The target was the transcriptional regulatory protein DegU from Actinomadura macrotermitis, possibly just one domain of it: MSSVGETVRTRSDSVSLPGSQAIWTEHVGRVHLLSTREVQVFTKLGEGYSNRLIARQFGIAERTVKTHVAQIMSKLGVDSRLQAGLVSVLHRLLNEGAIDDGCR

The starting binder was a nanobody of 119 residues, numbered here sequentially along the chain: EVQLVESGGGLVQPGGSLRLSCAASGFHFQLRSMSWVRQAPGKGLEWVSYIGYDGSTTNYADSVKGRFTISRDNSKNTLYLQMNSLRAEDTASYYCARKRIGRRGFDVWGQGTLVTVSS

The site on the target comprised the helical residues V28, V31, H32, T36, V39, T43, H91, R92, L94 and N95, along with the loop residues L34, S35, G97, I99 and D100. Every structure and every effect on binding below was predicted by computation, and none was measured.

## Design 1: L31->P and Y53->R

Pairing L31->P in CDR1 with Y53->R in CDR2 reduced predicted target engagement relative to the starting nanobody. Neither binder could be placed reliably on the target, so no contact explained the drop.

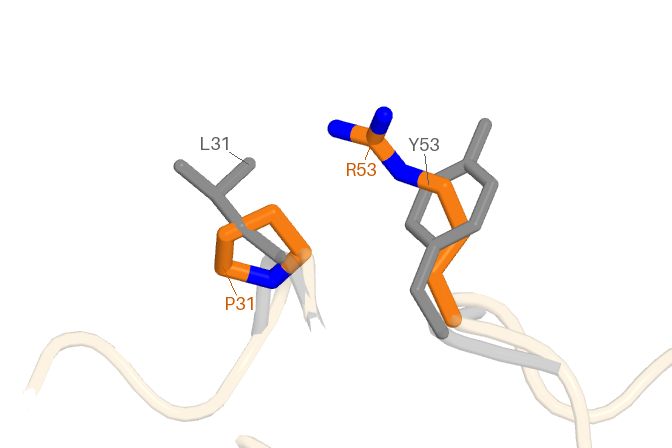
L31->P and Y53->R, with the old binder laid onto the new pose, old side chains gray and new ones orange; target residues, elsewhere blue, are too distant to appear. Dashes in these pictures mark polar contacts in a single prediction; only those that persist from model to model count as bonds in the text.

## Design 2: H28->A and R104->K

With H28->A in CDR1 and R104->K in CDR3, modelled engagement faded relative to the start. The binding position remained uncertain, and the effects of the two mutations could not be separated.

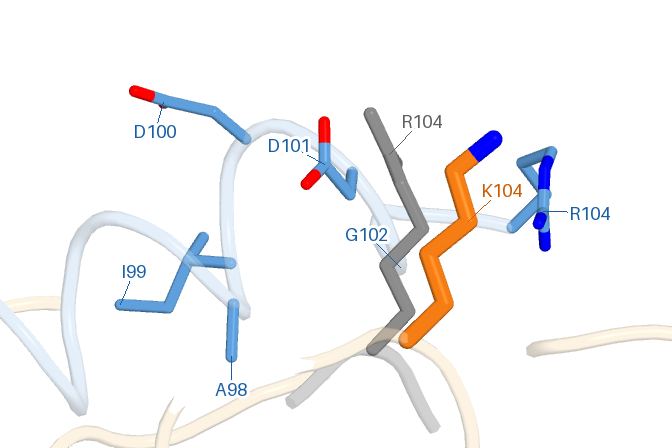
The binder's R104->K, with target residues A98, I99, D100, D101, G102 and R104.

## Design 3: R100->K

Predicted binding under R100->K in CDR3 was preserved. The swap kept the positive charge and left the pose unresolved, and the starting sequence remained the best design so far.

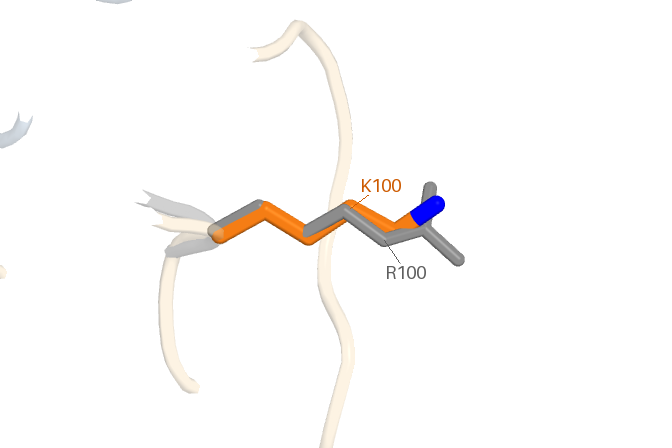
R100->K, with the old binder laid onto the new pose and no target residue near enough to draw.

## Design 4: Y53->W

The Y53->W variant's predicted affinity decreased from that of the start. The mutation enlarged an aromatic side chain in CDR2, but without a dependable pose its cost had no structural explanation.

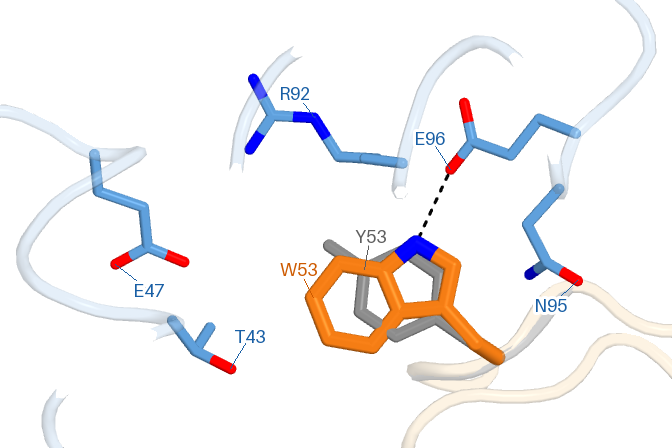
Y53->W, with the old binder laid onto the new pose, near target T43, E47, R92, N95 and E96.

## Design 5: I101->L

In terms of predicted binding, I101->L in CDR3 made the binder far superior to the start. A credible pose emerged, with L101 nestled against target H91, L94 and N95. Leucine and isoleucine are equal in size and similarly hydrophobic, but leucine branches one carbon farther from the backbone, which may have suited this helical surface. The mutation was carried forward.

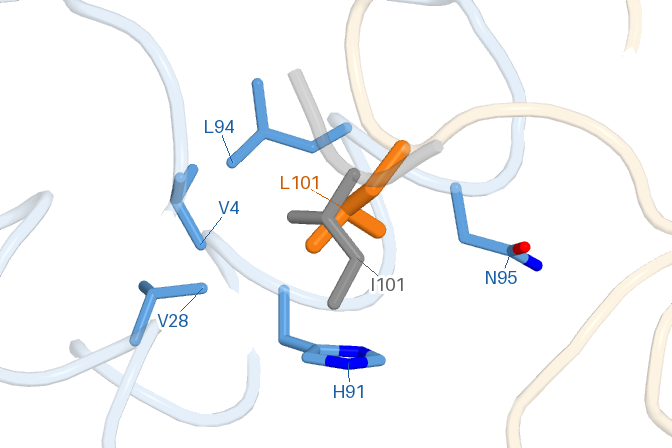
I101->L, with target V4, V28, H91, L94 and N95.

## Design 6: L101->K and R103->S

Together, L101->K and R103->S in CDR3 sharply reduced computed engagement relative to the best design so far. Previously L101 had rested on target H91, L94 and N95, while the binder's R103 lay against target D101 and formed a salt bridge with it. Afterward no reliable pose remained. Putting a charge in a packed position, removing the ion pair, or both could have been responsible.

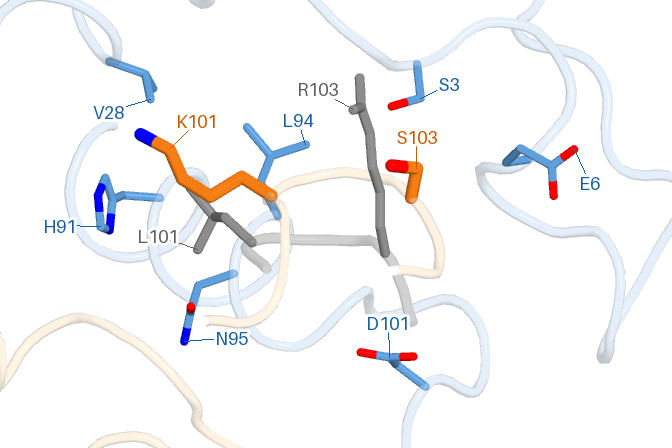
L101->K and R103->S, with target residues including V28, H91, L94, N95 and D101.

## Design 7: R104->G

The R104->G variant's modelled engagement intensified, and it became the best design so far. Neither arginine nor glycine at this CDR3 position made lasting contact with the target. The binder moved and lost both the backbone hydrogen bond from its G102 and the salt bridge from its R103 to target D101, so the contacts did not explain the gain. Glycine's flexibility may have let the loop settle more comfortably.

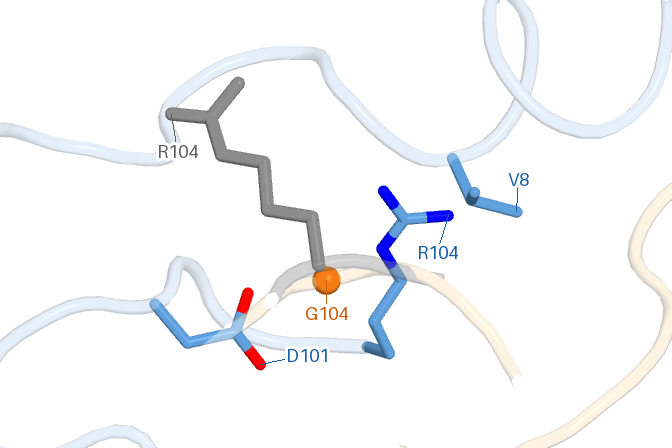
The binder's R104->G, with the old binder laid onto the new pose, near target V8, D101 and R104.

## Design 8: R32->Y and F106->Y

Predicted binding under R32->Y in CDR1 and F106->Y in CDR3 was impaired, and the pair was dropped. Y32 only grazed target H91 and N95, as R32 had, and binder position 106 held no consistent contact before or after. The pose changed, but these contacts offered no reason for the loss.

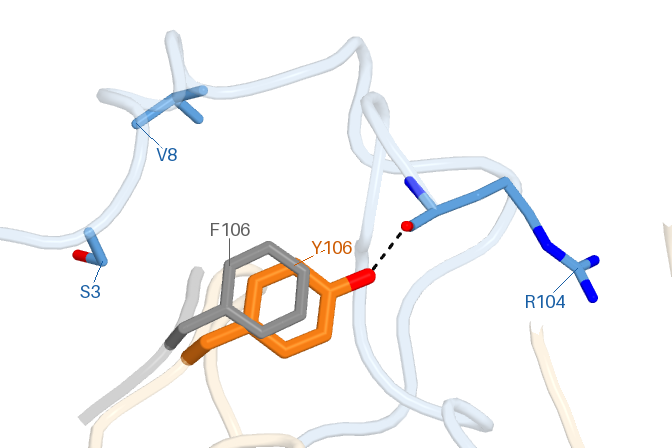
F106->Y, with target S3, V8 and R104.

## Design 9: S33->A

The S33->A variant's predicted affinity fell far below that of the best design so far. In CDR1, S33 had hydrogen bonded to target N95 through both its backbone and its side chain. Alanine kept only the backbone bond, and the binder shifted. Since the two residues differ by just a hydroxyl, that group's bond to the asparagine amide appeared to help hold the pose.

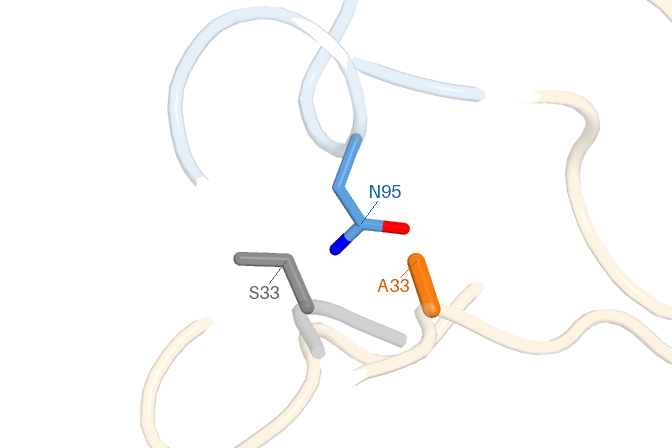
S33->A, with target N95.

## Design 10: R32->T and Y53->L

For modelled binding, R32->T with Y53->L left the binder far inferior to the best design so far. R32 had brushed target H91 and N95, whereas T32 brushed only N95. Y53 had leaned on target R92, but in the altered pose L53 lay against target N95 and E96. Leucine may have been a poor partner for these polar residues, although neither mutation was tested alone.

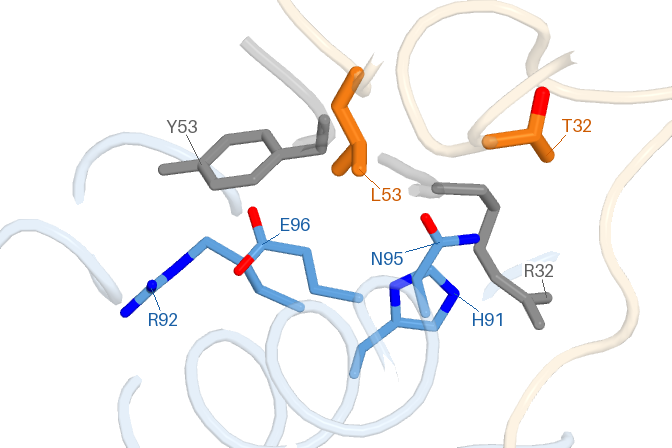
Y53->L and R32->T, with target H91, R92, N95 and E96.

## Design 11: H28->L

The computed effect of H28->L in CDR1 was a large reduction in engagement. H28 had sat against target H32 and V39 while hydrogen bonding to the backbone of target L34. With leucine, the binder could no longer be placed with confidence. Leucine offers hydrophobic bulk but neither a flat ring nor a hydrogen-bonding side chain, which suggested that bulk alone was insufficient here.

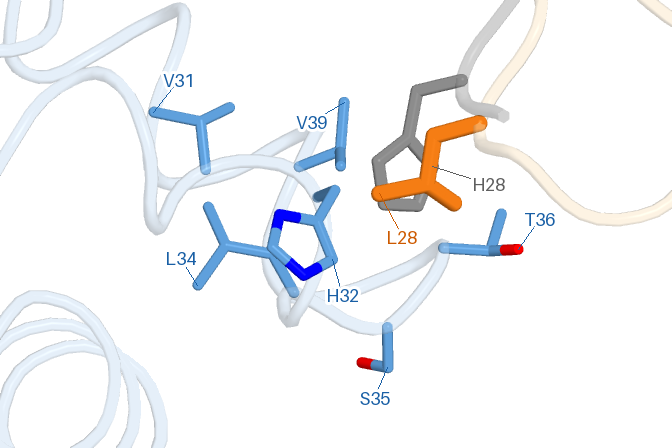
H28->L, with target V31, H32, L34, S35, T36 and V39.

## Design 12: Y53->D and N59->G

With Y53->D and N59->G, both in CDR2, predicted engagement strengthened over the best design so far. Where tyrosine had rested against target R92, aspartate formed a salt bridge with it. Binder position 59 had no persistent contact in either form. Charge pairing was a plausible source of the gain, but an indirect effect of the glycine could not be excluded. Both mutations were carried forward.

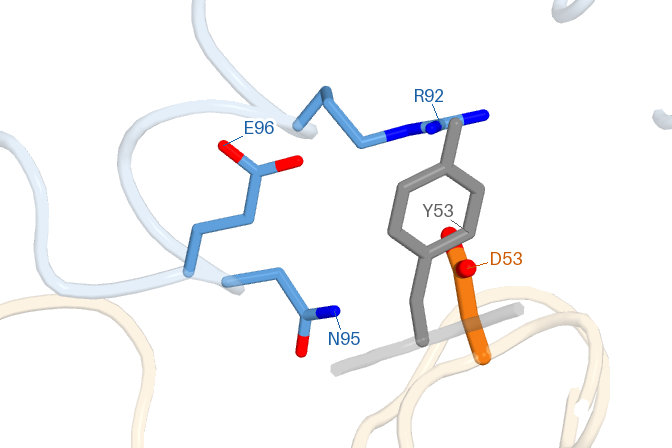
Y53->D, with target R92, N95 and E96.

## Design 13: R32->Y and F106->Y

Under R32->Y and F106->Y, now applied to the binder carrying D53 and G59, predicted binding was severely impaired. Position 32 still only skimmed target H91 and N95, and position 106 still lacked a stable partner. As the pose moved, D53 gained packing against target R92, but the binder's L31 lost its backbone hydrogen bond to target N95. That loss may have contributed.

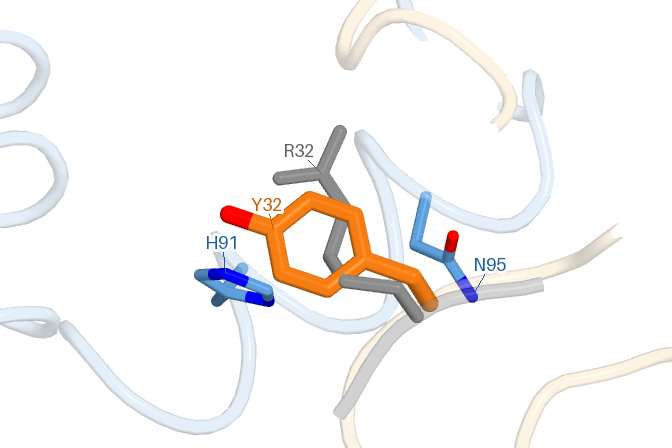
R32->Y, with target H91 and N95.

## Design 14: D53->T

The D53->T variant's computed affinity was maintained, and the best design so far kept D53. Threonine gave up the salt bridge to target R92 for a glancing contact with target N95, and the backbone bond from the binder's L31 to N95 also disappeared. Neither interaction therefore seemed essential. Being small and polar may have mattered more at position 53 than being charged.

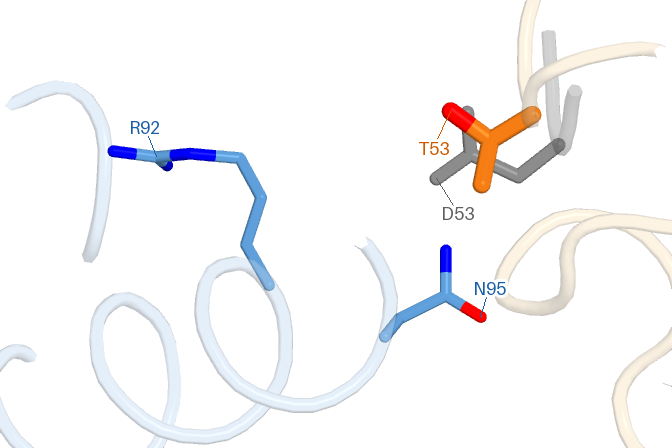
D53->T, with target R92 and N95.

## Design 15: L101->I

In predicted binding, the reversion L101->I made the binder far inferior to the best design so far. Isoleucine met the same target residues as leucine, H91, L94 and N95, but the pose was displaced. The contact partners alone thus did not explain the result. As in design 5, branching next to the backbone may have compromised the fit or the shape of the loop.

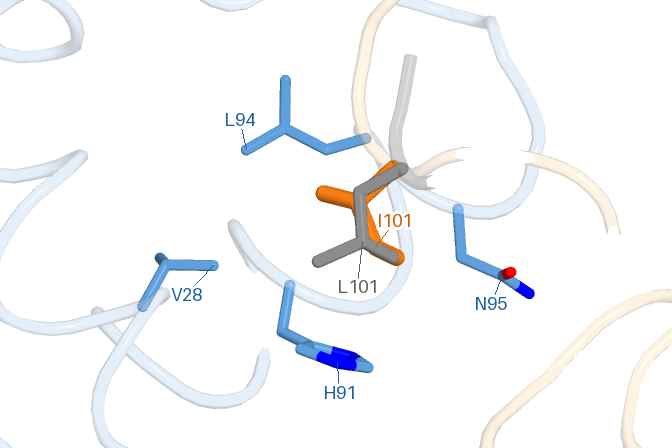
L101->I, with target V28, H91, L94 and N95.

## Design 16: L101->Q

L101->Q greatly reduced modelled engagement relative to the best design so far. Leucine's seat on target H91, L94 and N95 gave way to an uncertain pose. Glutamine avoids isoleucine's early branch but ends in a polar amide, so the position appeared to need hydrophobic character as well as a suitable shape.

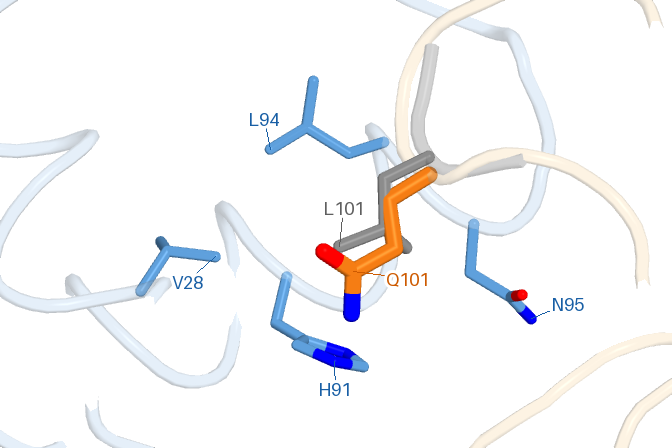
L101->Q, with the variant laid onto the earlier design's pose, near target V28, H91, L94 and N95.

## Design 17: F106->Y

The F106->Y variant's predicted engagement remained steady, and the mutation was not adopted. Although the binder moved, neither ring made sustained contact with the target. Tolerance of this hydroxyl pointed to R32->Y, alone or in combination with it, as the cause of the loss in design 13.

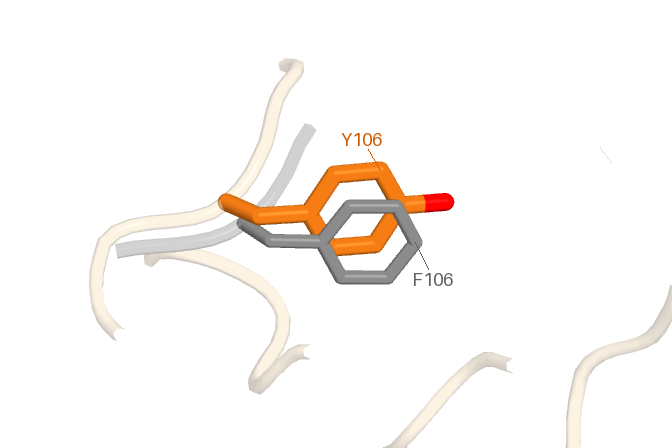
F106->Y, with no target residue close enough to draw.

## Design 18: R100->K

Computed binding under R100->K was preserved relative to the best design so far, which retained R100. Arginine and lysine each made only faint contact with target L94, consistent with a peripheral position that accepted either long, positively charged side chain.

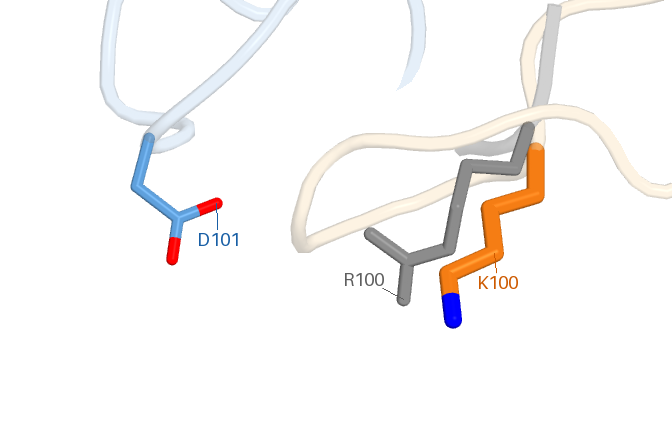
R100->K, with target D101.

## The final design and what the predictions favored

The best design overall was design 12: EVQLVESGGGLVQPGGSLRLSCAASGFHFQLRSMSWVRQAPGKGLEWVSYIGDDGSTTGYADSVKGRFTISRDNSKNTLYLQMNSLRAEDTASYYCARKRLGRGGFDVWGQGTLVTVSS

It carried I101->L, R104->G, Y53->D and N59->G. Its predicted binding was far better than that of the start, and its interface was modelled with moderate confidence.

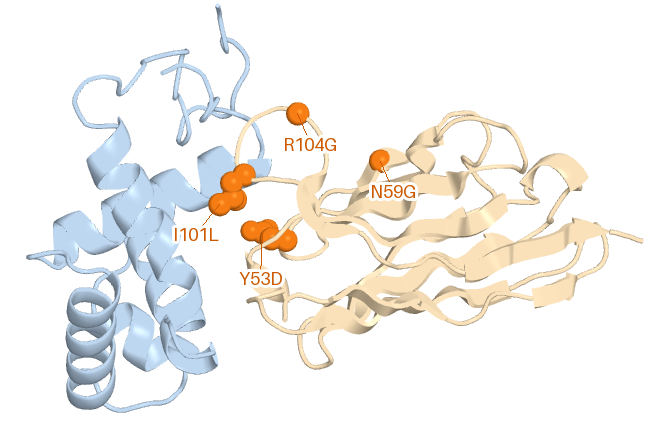
The whole final complex, with the target pale blue, the binder pale orange and side chains that differ from the start as orange spheres.

The predictions favored a binder that gripped the target helix from H91 to N95 with all three CDRs. In CDR3, L101 packed against target H91, L94 and N95, while the binder's G102 made a backbone-to-backbone hydrogen bond with L94. Position 101 called for leucine's shape and hydrophobicity: isoleucine and glutamine fared far worse, as did lysine paired with R103->S. Glycine was preferred to arginine at binder position 104, apparently for indirect reasons.

In CDR1, the predictions favored side chains able to make specific hydrogen bonds, namely a serine hydroxyl at 33 for target N95 and a histidine at 28 for the backbone of target L34, beside target H32 and V39. The binder's Q30 and L31 also covered V39, with L31 reaching target H91 and N95, though neither was mutated alone. In CDR2, a small polar residue suited position 53 near target R92, with aspartate and threonine comparable.

The mutations to avoid were nonpolar replacements at binder positions 28 and 33, departures from leucine at 101, and probably changes to R32, since every design that altered it was predicted to bind worse, though always alongside a second mutation. Conservative swaps at 100 and 106 were tolerated but brought no predicted gain.